Biochemist: An arginine stands out in this site, one of a cluster along a helix of the target, a DUF3263 domain-containing protein from Pseudolysinimonas. We begin with two sequences.

Target: MSTPHPAEPPSTELDETELRLLAFERAWADRVGNREAAIRAEFGVSSARYYQMLYTLIDSPIAVRHDPLLVRRLQRLRDSRRRARARPFTSNTQDVND

Starting minibinder: MSKSVKELLKLLEKITKYSLKGDDPDGAIFTYNIIEKVKENPSYRLTKKQVSGLKDLYKWYYLPAHPSPEEKKRAFKILEEHQ

Computed backbone of the complex, before any changes:
Amino acid sequence: MSTPHPAEPPSTELDETELRLLAFERAWADRVGNREAAIRAEFGVSSARYYQMLYTLIDSPIAVRHDPLLVRRLQRLRDSRRRARARPFTSNTQDVND
Amino acid sequence: MSKSVKELLKLLEKITKYSLKGDDPDGAIFTYNIIEKVKENPSYRLTKKQVSGLKDLYKWYYLPAHPSPEEKKRAFKILEEHQ
């Protein structure tokens, strides 16, 4: 396990929090239960803050190099969510009446 | 912190919560970033794009669960007053 350098961060390595984010996502694929509660228990943050960190991380070239299969899967999940939102928004007649 | 800013933050928290319930983490992140800006600077003014995005998230995720035209009007007025 690499330890981040406090004075000058290595540009080629993930820090401990970033590694924990990927590990949590890797383990979550086989879990059931309350994801918001699990995120709070593991990281001490809201789900919104968690996703902010996760989505920034999976766009990092360092993360892509570190675990390309996991990171590509997370990117595809994010993309699928974005497509689903756009679809329901454009077909909601209640929103059009506003 | 003023009563008006507290009212705005309560609304933003609702939008964040319901974006997550709707499985839209980008909506929650968008709203969370605004919450952080308002907490750091209570005089922060919402941009036109931020107001438009927040209204969209409200209509997508909160309104179907709470279909009150009066509540919607009040929420939109809060957002516009902070633009």

How do they meet?

Structural biologist: Nothing here is measured: the structures are predicted, and each effect comes from comparing computed interfaces. That arginine, target R85, pairs with binder D24, while target R81 and R82 pair with binder D23 and D26. Nearby, binder L20, P25, I29 and Y32 cover the target helix running from S47 to Y55.

Biochemist: Take the binder mutations L20W and W60Q. L20 rests on target S47 and Y51, and W60 on target R85.

Structural biologist: Predicted affinity falls sharply from the start, and the mutant has no reliable placement. Tryptophan may crowd the leucine's space, or glutamine may cover the arginine poorly.

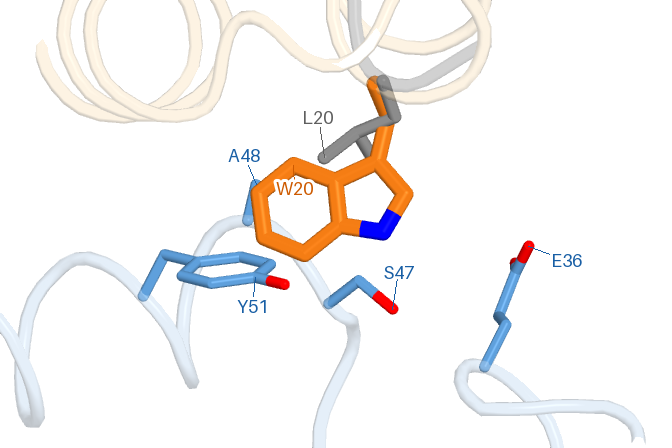
L20W, overlaid on the earlier pose near target S47, A48 and Y51, with the old side chain gray, the new one orange and target residues blue. Here and below, any dashes link polar atoms that lie close in one sampled model; the text counts only contacts that most of the models share.

Biochemist: What about K59E? That lysine, in the binder's third helix, grazes target D98.

Structural biologist: It is expected to be a much stronger binder and becomes the working design. E59 has no lasting target contact, so contacts don't explain the gain. Swapping positive charge for negative may suit an arginine-rich site.

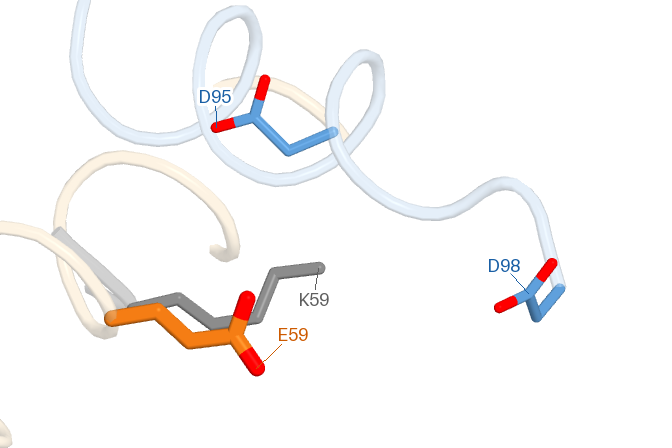
K59E with target D95 and D98.

Biochemist: And A28Q, where the binder's second helix just brushes target A48?

Structural biologist: It scores far below the working design. Q28 hydrogen-bonds to target S47 and lies against A48, and binder Y61 settles on target R85, but binder L20 loses target Y51. The longer side chain probably disturbs a close fit.

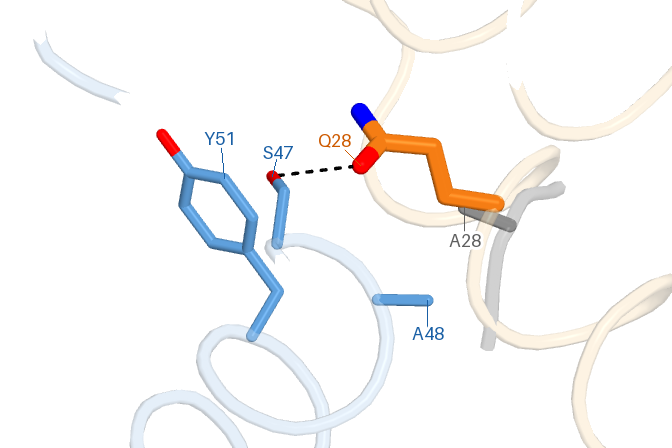
A28Q with target S47, A48 and Y51.

Biochemist: Suppose Y32L comes with W60K. Y32 spans target A48, R49 and Q52, and W60 lies on target R85.

Structural biologist: The calculation strongly disfavors the pair and finds no dependable pose. Leucine offers less surface than tyrosine, which could matter, but the lysine's effect can't be separated out.

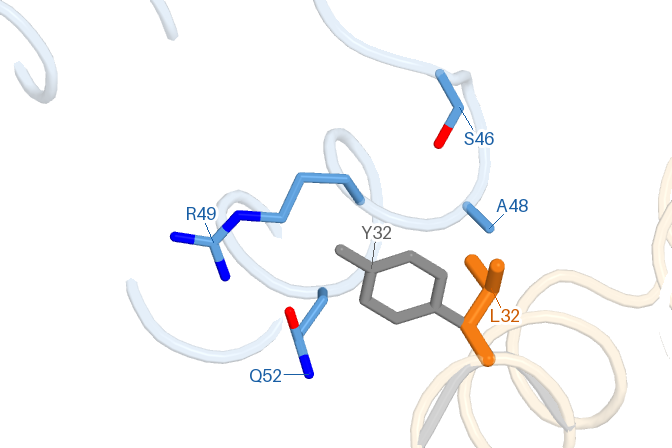
Y32L, overlaid on the earlier pose near target S46, A48, R49 and Q52.

Biochemist: How about D23G with W60R? That replaces a salt bridge to target R81 and the ring against target R85.

Structural biologist: Predicted affinity hardly moves, so the working design stays. G23 only skims R81, while R60 hydrogen-bonds to the backbone of R85. Either both original contacts are dispensable or a gain offsets a loss.

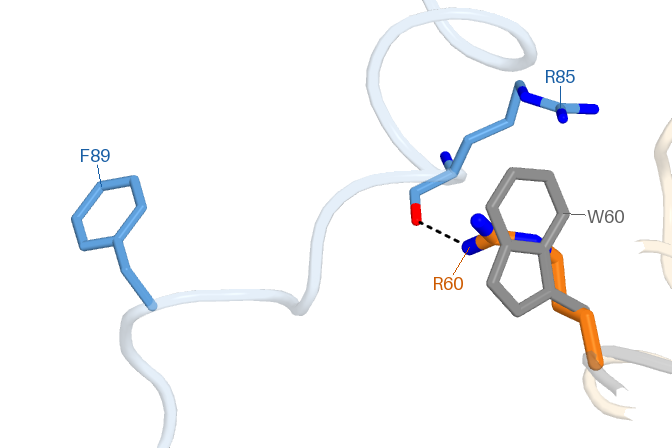
W60R with target R85 and F89.

Biochemist: Then D23Q and D24E, at the loop aspartates that pair with target R81 and R85?

Structural biologist: Together they are expected to reduce affinity greatly, and the binder's position becomes uncertain. One removes a charge and both lengthen a side chain, so the loop may no longer match the arginines.

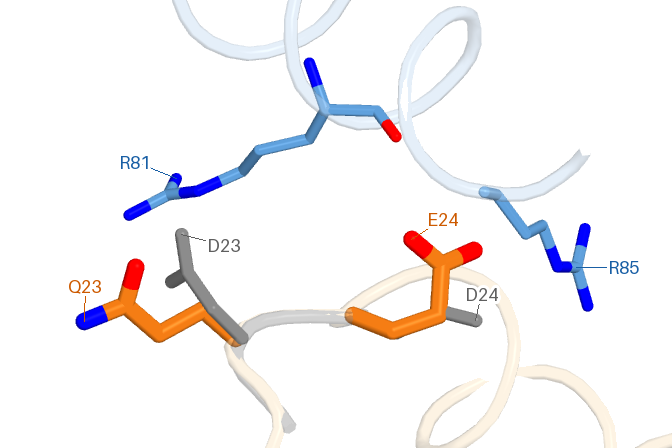
D23Q and D24E, overlaid on the earlier pose near target R81 and R85.

Biochemist: Consider A28P with W60Y. The alanine lightly touches target A48, and the tryptophan leans on target R85.

Structural biologist: This mutant is expected to be a far weaker binder, with no trustworthy pose. Proline lacks the backbone NH used in helical hydrogen bonds and could distort the second helix, though the tyrosine may contribute.

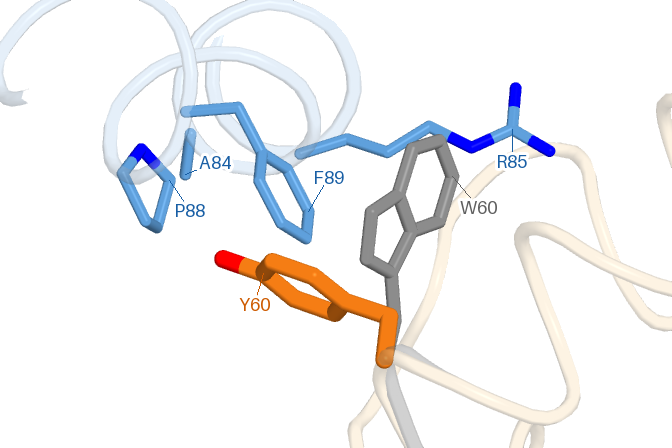
W60Y, overlaid on the earlier pose near target A84, R85, P88 and F89.

Biochemist: What does I29L do? The isoleucine sits against target Y51, Q52 and Y55.

Structural biologist: Predicted affinity falls steeply, and no convincing complex emerges. Leucine is the same size but branches farther from the backbone, so this patch appears to select for shape as well as hydrophobicity.

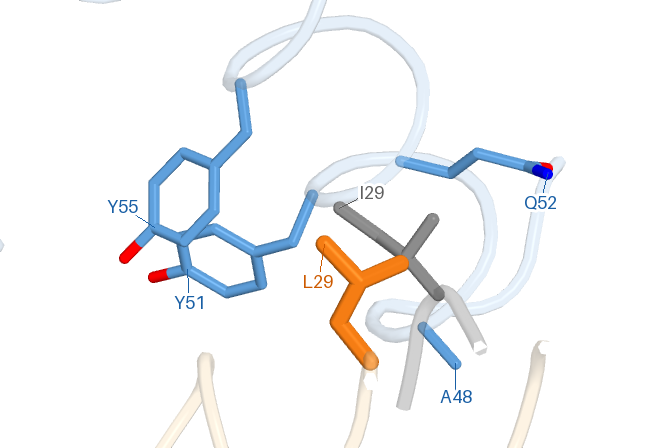
I29L with target A48, Y51, Q52 and Y55.

Biochemist: And D23Y alone, replacing the partner of target R81?

Structural biologist: The mutant scores far below the working design. Y23 scarcely reaches R81, and binder D26 loses its packing against target Y55. Since the glycine mutant also gave up this salt bridge yet held level, the ring's bulk may be part of the trouble.

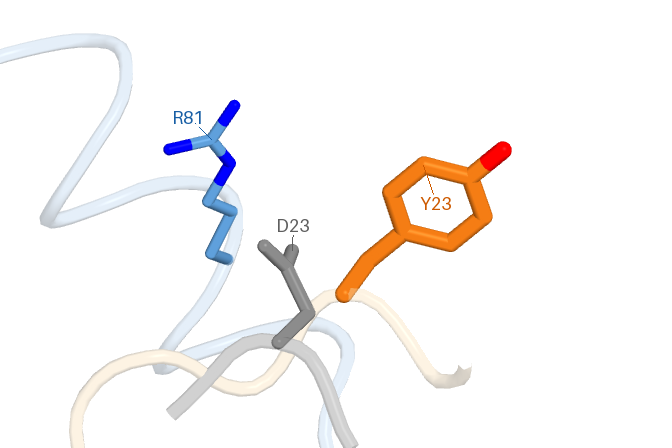
D23Y with target R81.

Biochemist: What if D23Y is joined by L20S? The original residues meet target R81 and target S47 and Y51, respectively.

Structural biologist: That is heavily disfavored by the calculation, leaving no settled pose. Serine would cover less of Y51, but D23Y was already costly alone, so the serine's share is unknown.

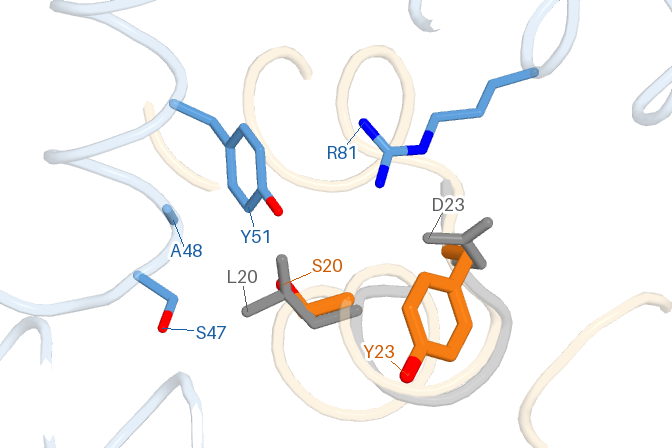
L20S and D23Y, overlaid on the earlier pose near target S47, A48, Y51 and R81.

Biochemist: How does D24E fare by itself, at the salt bridge to target R85?

Structural biologist: It is expected to reduce affinity severely, and the placement is again unreliable. The charge is unchanged, so the extra methylene probably spoils the bridge's geometry or the loop's shape. This could also account for the result with D23Q.

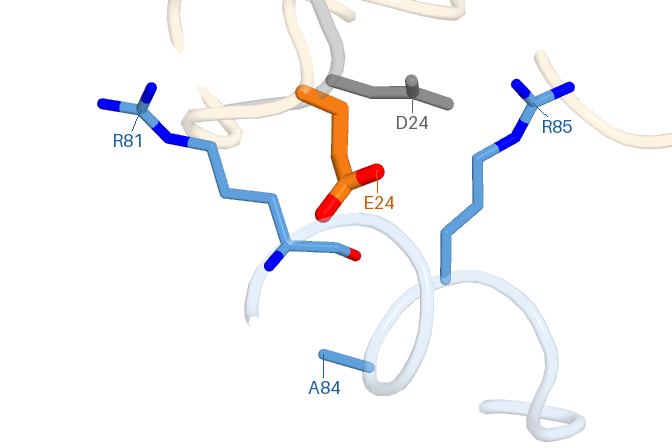
D24E with target R81, A84 and R85.

Biochemist: Take T16E with E71A. T16, in the binder's first helix, grazes target A48, while E71, in the fourth, has no regular target contact.

Structural biologist: Predicted affinity rises, and both mutations join K59E in the working design. E16 now packs against A48, while A71 stays out of contact. The added packing is a plausible cause, but neither mutation appears alone.

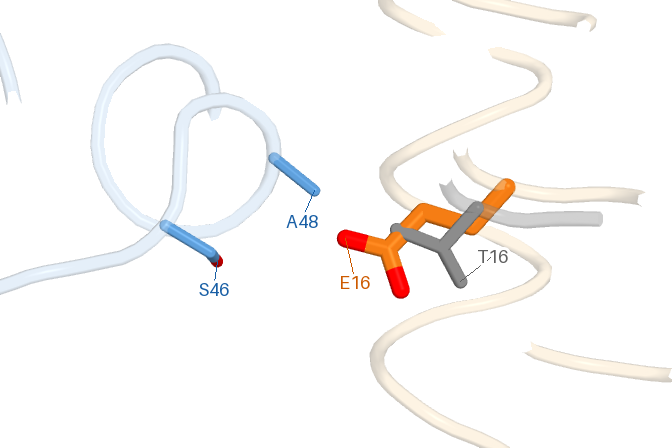
T16E with target S46 and A48.

Biochemist: What about D26V? That aspartate lies against target R82 and forms a salt bridge with it.

Structural biologist: We expect a much weaker binder than the new working design, and the pose is unresolved. Valine cannot pair with the arginine, and it probably suits the start of a helix less well than aspartate.

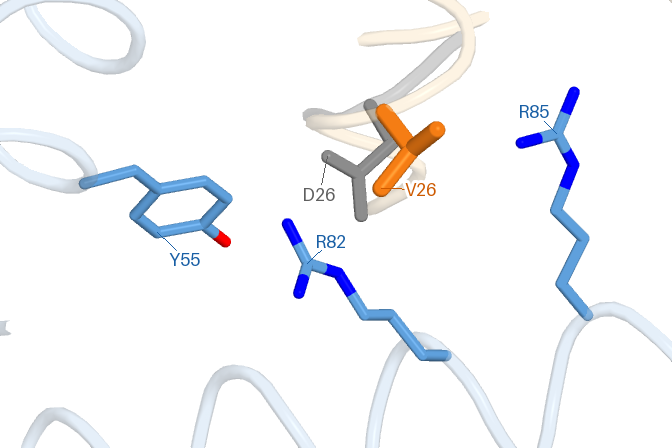
D26V, overlaid on the earlier pose near target Y55, R82 and R85.

Biochemist: And K21E with A65L? Neither binder residue keeps a contact with the target.

Structural biologist: The pair scores far below the working design. The new side chains make no steady contact either, yet the binder shifts. The contacts offer no explanation, though a change within the binder's own fold is possible.

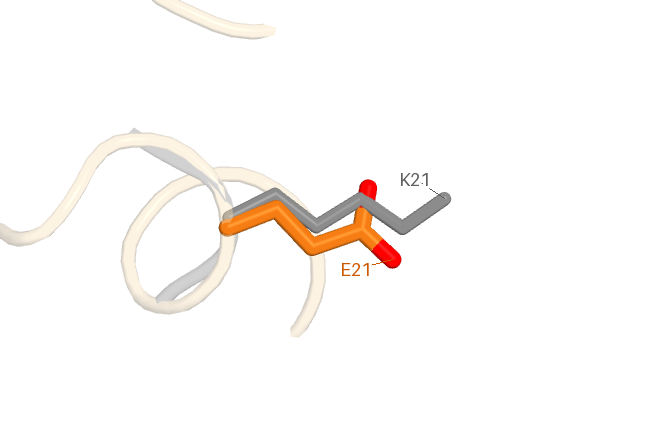
K21E, with the old binder overlaid on the new pose and no target residue close enough to draw.

Biochemist: Suppose K21Y comes with Y61E. K21 is out of contact, and Y61 just touches target R85.

Structural biologist: The calculation disfavors this by a wide margin. The pose moves, with E61 forming a salt bridge to target R87, the backbone of binder G22 hydrogen-bonding to R85, and Y21 making no stable contact. Binder D24 loses its bridge to R85, which may outweigh those additions.

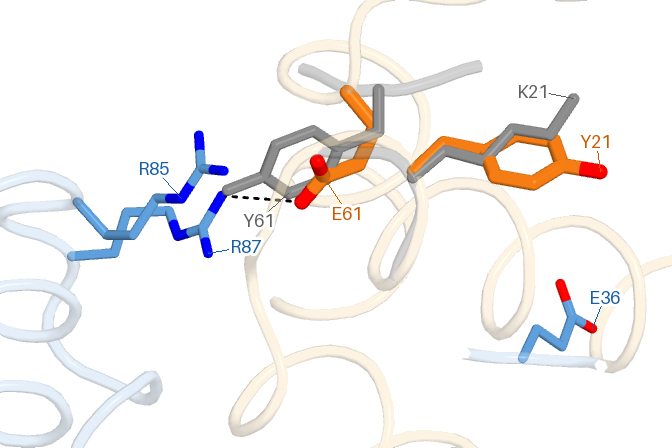
Y61E and K21Y, with the old binder overlaid on the new pose near target E36, R85 and R87.

Biochemist: What happens with H66N, at a binder loop residue with no persistent target contact?

Structural biologist: Predicted affinity is essentially unchanged, and the mutation is not kept. The pose shifts, but N66 also stays clear of the target, so this position seems to contribute little directly.

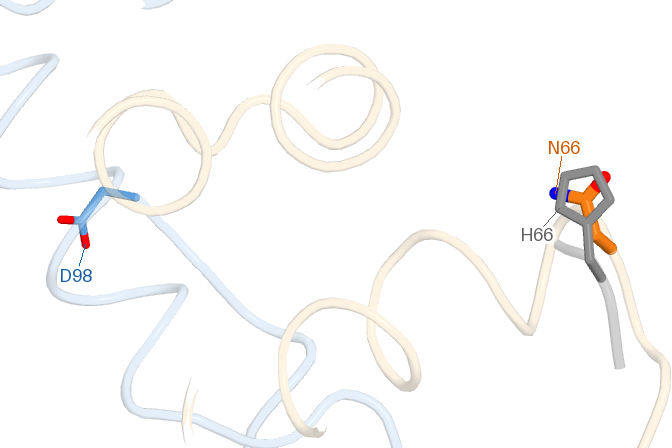
H66N with target D98.

Biochemist: Which design comes out best overall?

Structural biologist: The one carrying T16E, K59E and E71A. It is expected to be a much stronger binder than the start, and its interface is predicted with confidence.

Final minibinder: MSKSVKELLKLLEKIEKYSLKGDDPDGAIFTYNIIEKVKENPSYRLTKKQVSGLKDLYEWYYLPAHPSPEAKKRAFKILEEHQ

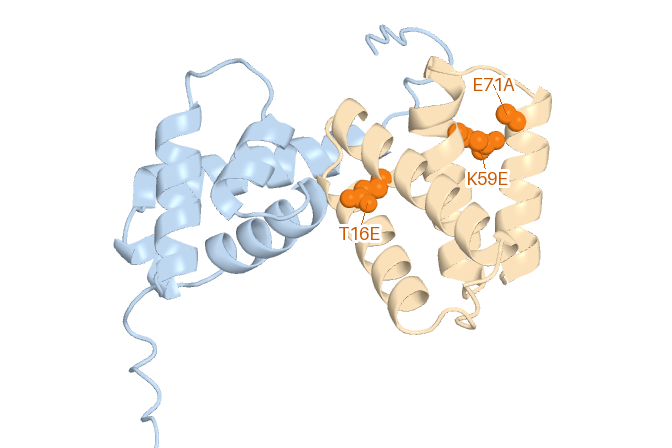
The final complex, with the target pale blue, the binder pale orange and side chains that differ from the start as orange spheres.

Biochemist: So what does this target want from a binder?

Structural biologist: The predictions favor short acidic side chains facing its arginines, especially binder D24 against target R85 and D26 against R82. Binder D23 pairs with target R81, although glycine is tolerated there alongside W60R. Binder W60 itself ends up against target T90.

They also favor a close hydrophobic fit around target Y51 and Y55, supplied by binder L20, P25 and particularly I29, with a small residue at binder position 28. Binder Y32 covers target A48 and R49, and binder N33 hydrogen-bonds to target Q52. At the edges, glutamate is favored at binder position 59, and at 16 when accompanied by E71A.

The calculation argues against lengthening D24, reshaping I29, or putting valine at 26, tyrosine at 23 or glutamine at 28. New polar contacts that come at the expense of this arrangement are not predicted to pay for themselves.